# Fitting a nanobody to the helices and strand of a DUF3887 protein

A surface that mixes carboxylates, hydrophobic side chains and exposed backbone poses a chemical problem: a binder must cover the nonpolar parts without depriving the polar groups of partners. The site considered here, on a DUF3887 domain-containing protein from Actinomycetes, was such a surface. All structures and effects on binding described below were computed, not measured.

Target sequence: MAPVSTDKLPEISDKLIRHISQGEEAEAVEMLDPHVREDLPWSVIVDVWTSILTDFGELQEITDQTIVPIKGDRNAASASEALSTKSTGTSVVVSTLNHEAGELMSRIAVSREGTVVGVLFLTPDATDYPF

Starting nanobody: EVQLVESGGGLVQPGGSLTLSCAASGFTVSDYLMAWYRQAPGKKRELVAYINSSGNIYYMKSVKGRFTISRDNAKNSVYLQMNSLRAEDTAVYYCAALYEYFLRLYWGQGTLVTVSS

Predicted structure:
């Protein structure tokens, strides 16, 4: 087992966000944990990103990245079991997404193995989110 | 707190019909993407249909023309009308929601549909 280096985590987060924003399906899906792939077909991911484009415009820049350990998901549905508190070493990359009409925060959970196990896009004032 | 409660599953003969219901609480169904997934024994869970906040609808290829997703905003509920049922439609059906901009589904408990003579 070779855990992903902490200094690679911002790159993983950046790559996923850019692949989604640029419509690069194969590249984005390859980064996702298999359970995430099963629950989130590309069409669903595109639907969420389209909503972001409608509300905030195009992504211009990713800034202010920090890394925090994942907290447990106490209200997990079966689809969120990949984010189990049993998964020691899962980190969350927190980024600011600067769009044409405002900013969002992204929270991207990366497993010890370097696969993406969770993705959230949040408005800056969000206070209640799963991880 | 987000909750989804499915109902309407049961045993039906091939060619028959069922309506599945999903009552949502903790959010307004018209504001977010609402979906039906299904999982047959020994198979991966798969997306069946969704209706997004703009009213755009998706169906998987094998159910298009036979299934209809709809929502009732007054009852804060989503439905799946299943017609011309086949044995291959046998599965546990799950209501799911994409709440806000989260790429994380919230799931109901599931309702079993068995299509068998």
């Amino acid at each position: 087992m070779a855990p992903v280096s902490t200094d690679k985590l911002p790159e993983i987060s950046d790559k996923l966000i850019r692949h989604i924003s640029q419509g690069e399906e194969a590249e984005a899906v390859e980064m996702l944990d298999p359970h995430v792939r099963e629950d989130l077909p590309w069409s669903v991911i595109v639907d969420v990103w389209t909503s972001i484009l409608t509300d905030f415009g195009e992504l211009q820049e990713i800034t202010d990245q920090t890394i925090v350990p994942i907290k447990g998901d106490r209200n997990a549905a079966s689809a969120s079991e990949a984010l189990s508190t049993k998964s020691t070493g899962t980190s969350v990359v927190v980024s600011t997404l600067n769009h044409e009409a405002g900013e969002l925060m992204s929270r991207i959970a990366v497993s010890r193995e370097g696969t993406v196990v969770g993705v959230l896009f949040l408005t800056p004032d969000a206070t209640d989110y799963p991880f | 707190e987000v909750q989804l409660v499915e109902s309407g599953g049961g045993l039906v003969q091939p060619g028959g019909s069922l309506t599945l219901s999903c009552a949502a609480s903790g959010f307004t169904v018209s504001d977010y993407l609402m979906a039906w997934y299904r999982q047959a024994p020994g198979k991966k869970r798969e997306l069946v249909a969704y209706i997004n906040s703009s009213g755009n609808i998706y169906y998987m290829k094998s159910v298009k023309g036979r299934f209809t997703i709809s929502r009732d905003n007054a009852k804060n509920s989503v439905y799946l009308q299943m017609n011309s049922l086949r044995a291959e439609d046998t599965a546990v059906y799950y209501c799911a929601a994409l709440y806000e901009y989260f790429l994380r589904l919230y799931w109901g408990q599931g309702t079993l549909v068995t299509v068998s003579s």

Residues are numbered sequentially along each chain, not by an antibody scheme. In the starting model, the nanobody's framework residues Y37, R45 and W107 gathered around target D39, while Y50 and N52 of its second complementarity-determining region (CDR2) faced the target helix bearing V44 and D47. CDR3 lay between that helix and the target strand from V119 to L122. Each mutant was compared with the parent sequence, meaning the best design up to that point.

## The helix face and the neighboring strand

The first mutant, Y50I + R104K, was predicted to be strongly deleterious. In the parent sequence, Y50 of CDR2 rested on target V44 and R104 of CDR3 on target P130. The mutant could not be placed reliably on the target, so its new contacts were unknown and neither swap could be singled out. The starting sequence was retained.

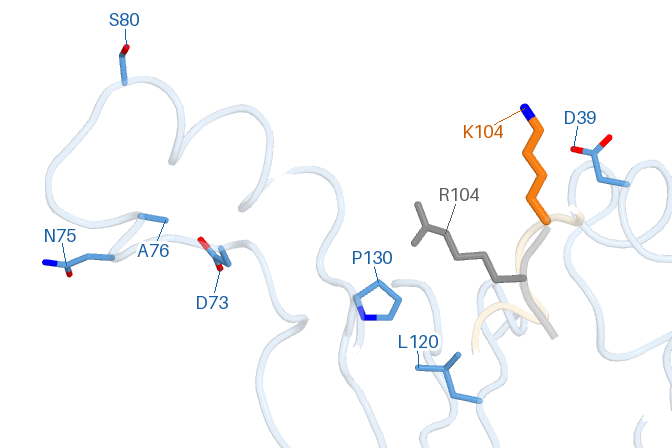
The R104K swap is shown with target residues including D39, L120 and P130, with the old side chain gray, the new one orange and the target's residues blue. Dashes in these pictures mark polar contacts in a single prediction; some don't hold up in repeat predictions, and the text doesn't count them.

F102W + R104K, both in CDR3, was predicted to strengthen binding. W102 met the same target residues as the phenylalanine had (L120, L122, Y129 and P130), K104 stayed against target P130, and binder Y101 gained a contact with target T123. The larger indole may have covered this nonpolar patch more fully, although the two swaps were not separated. Their success also cast suspicion on Y50I in the previous mutant. This design became the parent sequence.

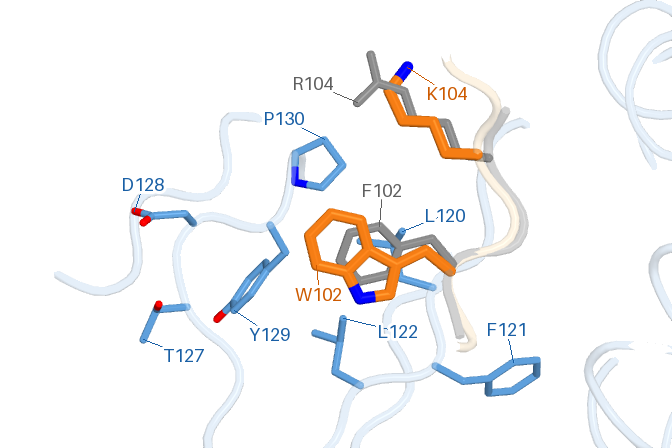
F102W + R104K is shown with target residues including L120, L122, Y129 and P130.

The single CDR3 swap Y101G was predicted to weaken binding greatly. The tyrosine had lain against target S51, I52, F56, F121 and T123 and had hydrogen-bonded to target D55. Glycine made only a backbone hydrogen bond to target F121. A new hydrogen bond from binder E100 to target S51 apparently could not compensate for the missing ring and hydroxyl, and the swap was dropped.

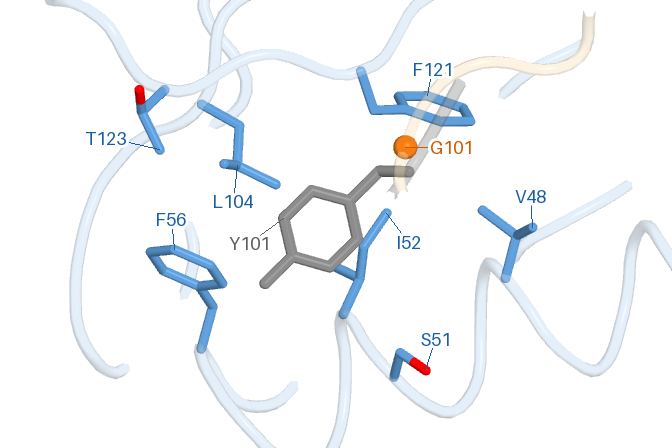
Y101G is shown among target residues including S51, I52, F56 and F121.

## The rim and the hydrophobic center

S53P + Y99K, in CDR2 and CDR3 respectively, was predicted to be beneficial. Neither position touched the target consistently before or after. Elsewhere, binder L103 gained a contact with target L40, while binder E100 came near the like charge of target D55. These changes did not clearly explain the gain, which may have involved loop shape or the added positive charge near an acidic site. Both swaps were carried forward.

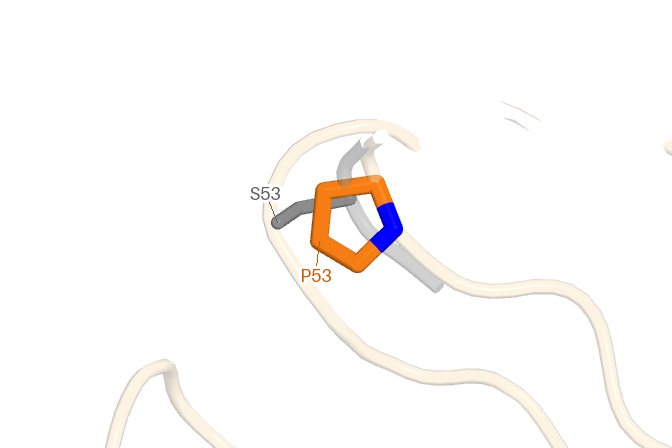
S53P is shown with no target residue near enough to be drawn.

For Y50M + L103M, the prediction was much weaker binding. Y50 had contacted target V44 and hydrogen-bonded to target D47, whereas M50 only grazed D47. In CDR3, M103 kept the leucine's hydrophobic neighbors (target L40, I45, V48, V119 and F121) but lost its backbone hydrogen bond to V119. Binder L33 and Y37 also lost their contacts with target D47 and D39, respectively. The disturbance thus extended beyond the swapped positions, and neither methionine was kept.

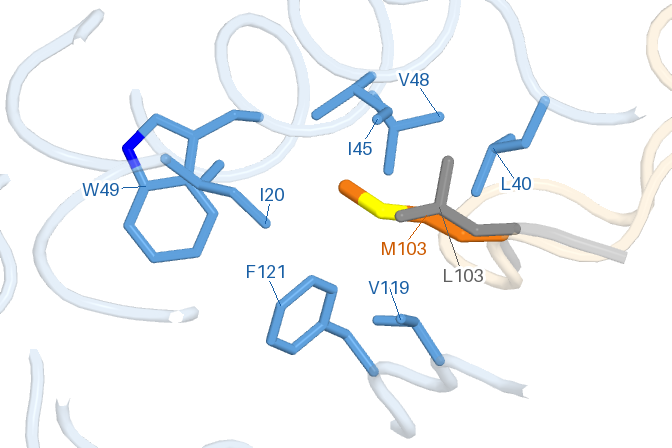
L103M is shown with target residues including L40, I45, V48, V119 and F121.

Y101G + K104H was predicted to be highly deleterious. Glycine retained only a marginal contact with target F121 in place of the tyrosine's packing and hydrogen bonds. The nanobody shifted, and H104 lay against target V44, D47 and V48, whereas the lysine had met target P130. Because Y101G had been costly alone, the histidine's own effect was unclear. The parent sequence stood.

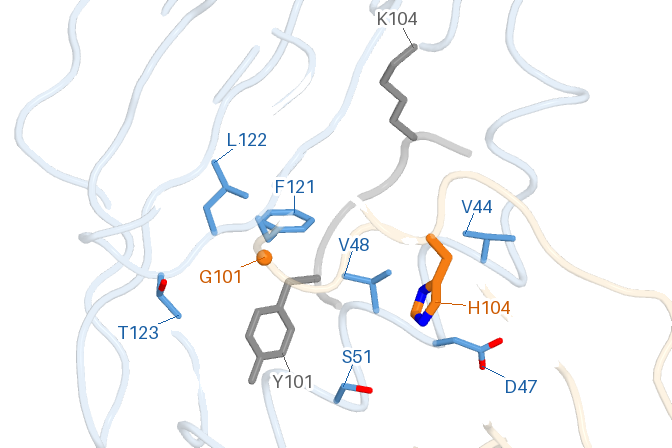
Y101G + K104H is shown with target residues including V44, D47, V48 and F121.

The pair Y101L + L103I was predicted to weaken binding severely and was discarded. In the parent sequence, Y101 and L103 had paired their backbones with target F121 and V119 while their side chains bridged helix and strand. No dependable arrangement emerged for the mutant. Leucine lacks the ring and hydroxyl of tyrosine, and isoleucine branches closer to the backbone than leucine, so hydrophobicity alone was probably insufficient here.

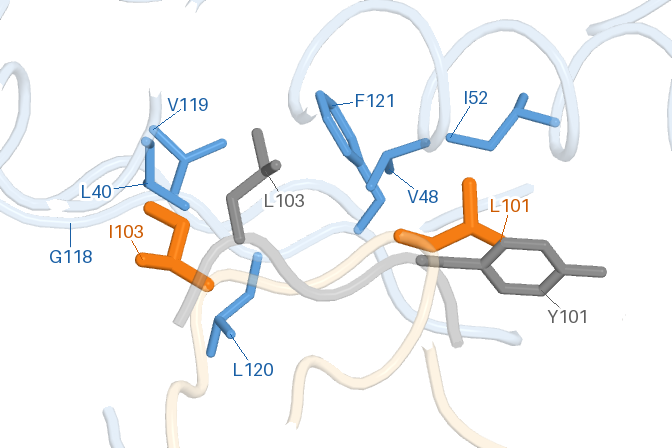
Y101L + L103I is overlaid on the parent's pose, with target residues including L40, V48, I52, V119 and F121.

## CDR3 and its flanking contacts

E100P, in CDR3, was predicted to strengthen binding. The glutamate had placed a negative charge near target D55, and proline removed that charge while only brushing target F121. Relief of repulsion was therefore a likelier explanation than new packing, although proline may also have steadied the backbone beside binder Y101. The swap entered the parent sequence.

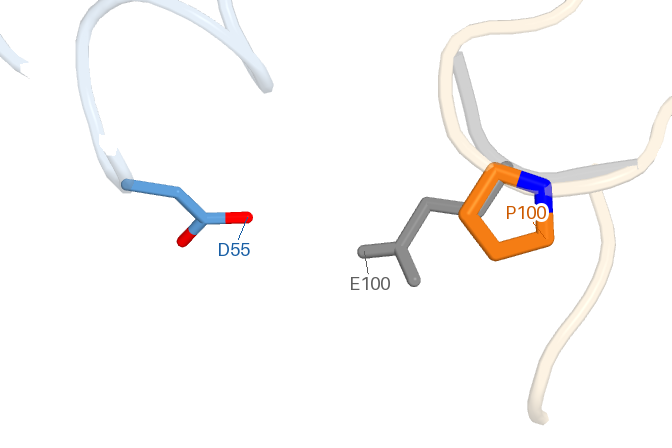
E100P is shown with target D55.

Y101L + W102L was predicted to be strongly deleterious. The tyrosine had reached target I52, D55 and F56, and the tryptophan had covered target L120, L122, Y129 and P130. With leucine at both positions, the nanobody's placement became uncertain. The smaller aliphatic groups presumably could not replace the broad aromatic surfaces, and both rings were retained.

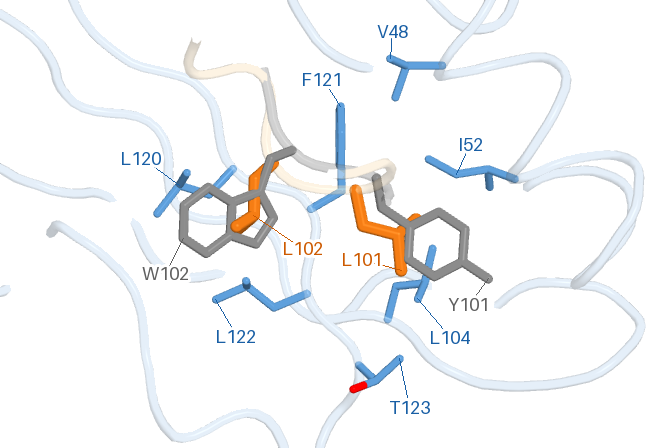
Y101L + W102L is shown with target residues including I52, L120, F121 and L122.

Binding was also predicted to weaken greatly with Y50F + W102P. Y50 had hydrogen-bonded to target D47 and the backbone of target S43, while W102 had occupied the patch around target P130. Phenylalanine lacks the hydroxyl, and proline both removes the indole and constrains the backbone between the strand-pairing residues. Either swap could have been responsible, and there was no trustworthy model of the complex to distinguish them. Both were set aside.

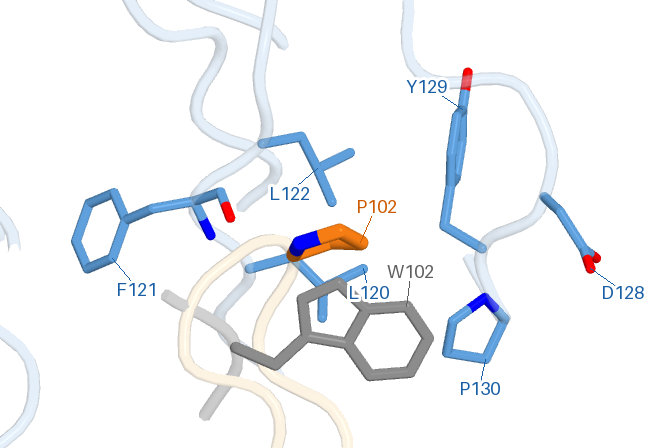
W102P is overlaid on the parent's pose, with target residues including L120, L122, Y129 and P130.

L105R, near the end of CDR3, was predicted to be highly deleterious and was not adopted. The leucine had rested against target D39, and the mutant had no well-defined position on the target. An arginine beside an aspartate might seem attractive, but binder R45 already formed a salt bridge to that residue. Another long cation may have crowded this arrangement or been costly to remove from water.

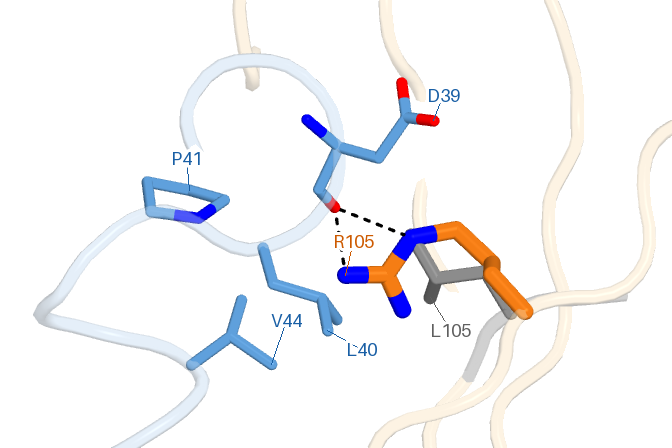
L105R is shown with target D39, L40, P41 and V44.

W102I + L103W was predicted to weaken binding sharply. The swaps shrank the side chain that had covered target L120 and P130 and enlarged the one nestled among target L40, I45, V48, V119 and F121. New contacts could not be assigned with confidence. Lost coverage at the first position and overfilling at the second were both plausible, and the parent sequence was unchanged.

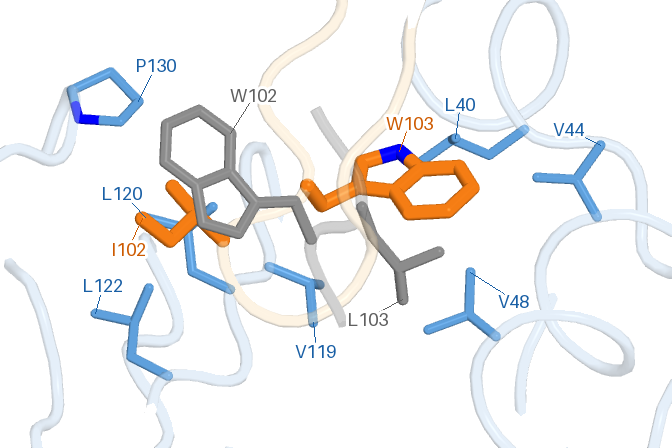
W102I + L103W is overlaid on the parent's pose, with target residues including L40, V48, V119, L120 and P130.

## Polar and nonpolar partners along the helix

Y50W + Y101F was predicted to be strongly deleterious. W50 still touched target D47 but lost the tyrosine's hydrogen bonds to target S43 and D47 and its contact with target V44. F101 preserved most of the ring packing and the backbone bond to target F121, yet no longer engaged target D55. Binder K104 also lost a contact with target F131. Since both positions remained aromatic, the result suggested that one or both hydroxyls mattered. Both tyrosines stayed.

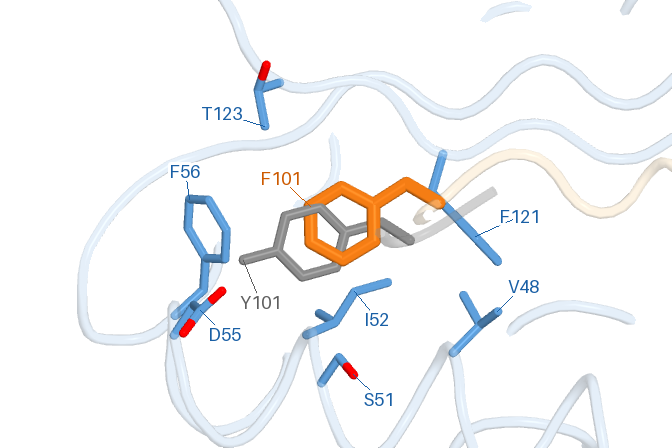
Y101F is shown with target residues including S51, I52, D55, F56 and F121.

The mutant N52H + L98D was predicted to bind much more weakly and was discarded. N52 had hydrogen-bonded to target D47, and L98 of CDR3 had lightly touched target V44 and V48. No reliable complex was obtained after the swaps. Histidine may have fitted the hydrogen-bonding site poorly, while aspartate would have brought a charge next to the valines on an already acidic helix.

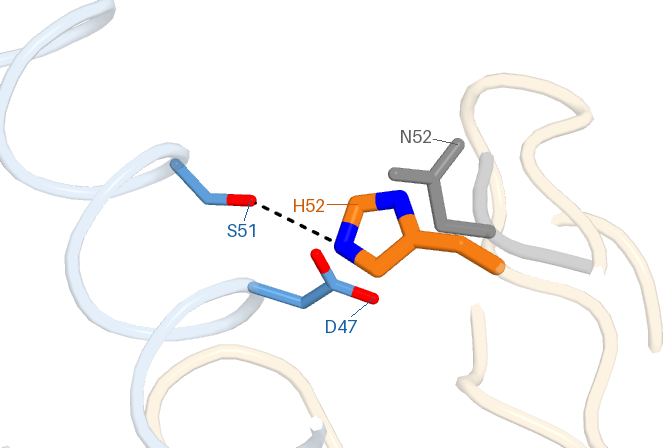
N52H is shown with target D47 and S51.

For Y50P + L103Y, the predicted effect was severely deleterious. Proline could not supply the tyrosine's hydrogen bonds to target S43 and D47, and a tyrosine at binder position 103 was probably too large and polar for the leucine's site around target I45 and V119. These remained inferences, because the mutant's binding geometry was unresolved. Neither swap was kept.

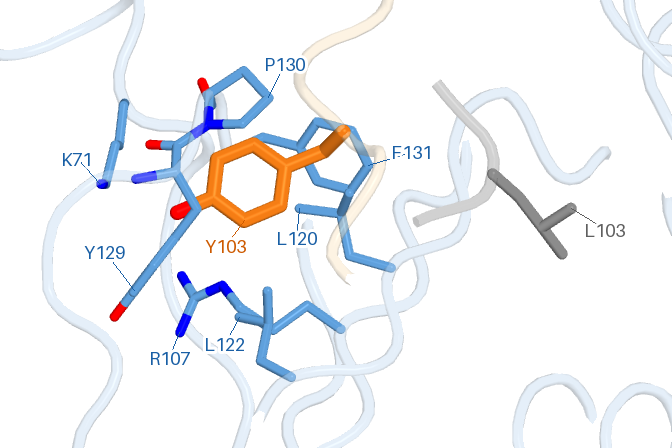
L103Y is overlaid on the parent's pose, with target residues including L120, L122, Y129, P130 and F131.

L98T alone was predicted to weaken binding greatly. The leucine's glancing contacts with target V44 and V48 gave way to no persistent contact, and binder K104 lost target F131. Such small changes hardly accounted for so large an effect. Leucine may have supported the shape of CDR3 in a way that the smaller, polar threonine could not, and it was retained.

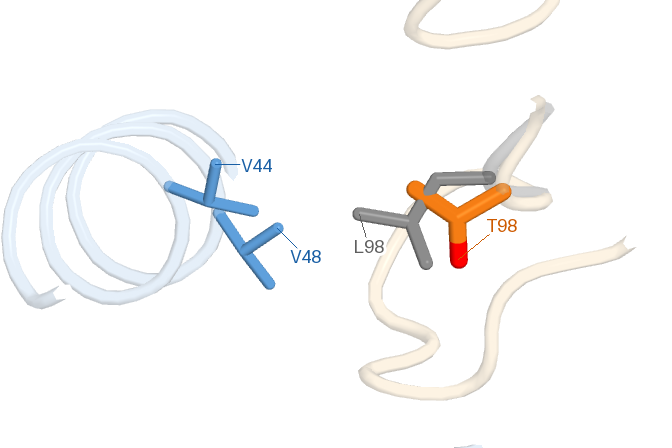
L98T is shown with target V44 and V48.

Y58H + Y101G was predicted to be highly deleterious. Y58 of CDR2 had leaned on target S43, which histidine scarcely reached. G101 kept the backbone bond to target F121 but lost all of the tyrosine's side-chain interactions. Given the earlier result for Y101G alone, that loss could have sufficed, leaving the effect of Y58H uncertain. The mutant was rejected.

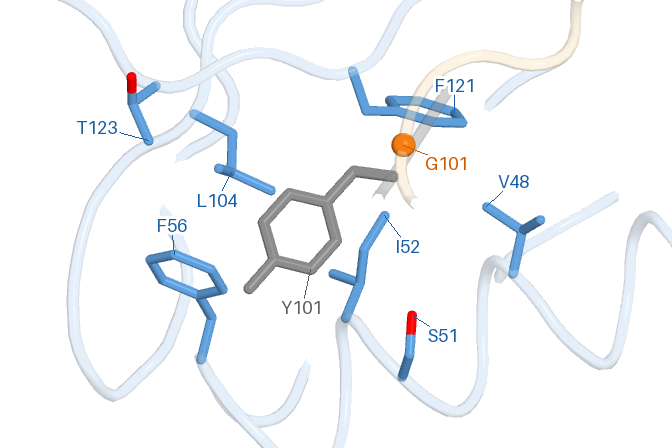
Y101G is shown with target residues including V48, S51, I52, F56 and F121.

## The interface as a whole

The best design combined S53P + Y99K + E100P + F102W + R104K. It was predicted to bind much more strongly than the starting nanobody, and its interface was modelled with confidence.

Final sequence: EVQLVESGGGLVQPGGSLTLSCAASGFTVSDYLMAWYRQAPGKKRELVAYINPSGNIYYMKSVKGRFTISRDNAKNSVYLQMNSLRAEDTAVYYCAALKPYWLKLYWGQGTLVTVSS

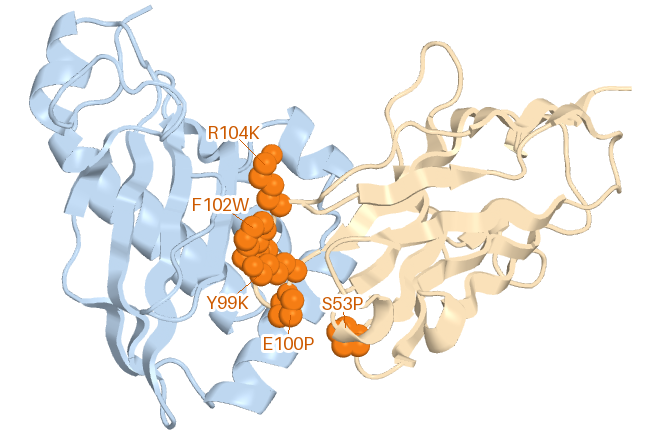
The final complex is shown with the target pale blue, the binder pale orange and the side chains that differ from the start as orange spheres.

The predictions favored a binder whose CDR3 paired its backbone with the target strand at V119 and F121 and presented closely matched side chains. These were a tyrosine at 101 to pack between helix and strand and reach target D55, a large aromatic at 102 to cover the patch around target L122 and P130, and a leucine at 103 to fit the hydrophobic center. Around them, the favored binder kept Y50 and N52 as hydrogen-bond partners for target D47, leucines at 98 and 105, and the framework contacts to target D39. Among these positions, single swaps supported the preferences at 98, 101 and 105, while the evidence at 50, 52, 102 and 103 came from pairs.

At the rim, the predictions preferred proline to glutamate at binder position 100, near target D55, and favored P53 with K99 as a pair. They disfavored removing the aromatic rings or tyrosine hydroxyls at the interface, reshaping L103, and replacing the flanking leucines with polar or charged residues, even where an opposite charge lay close by on the target.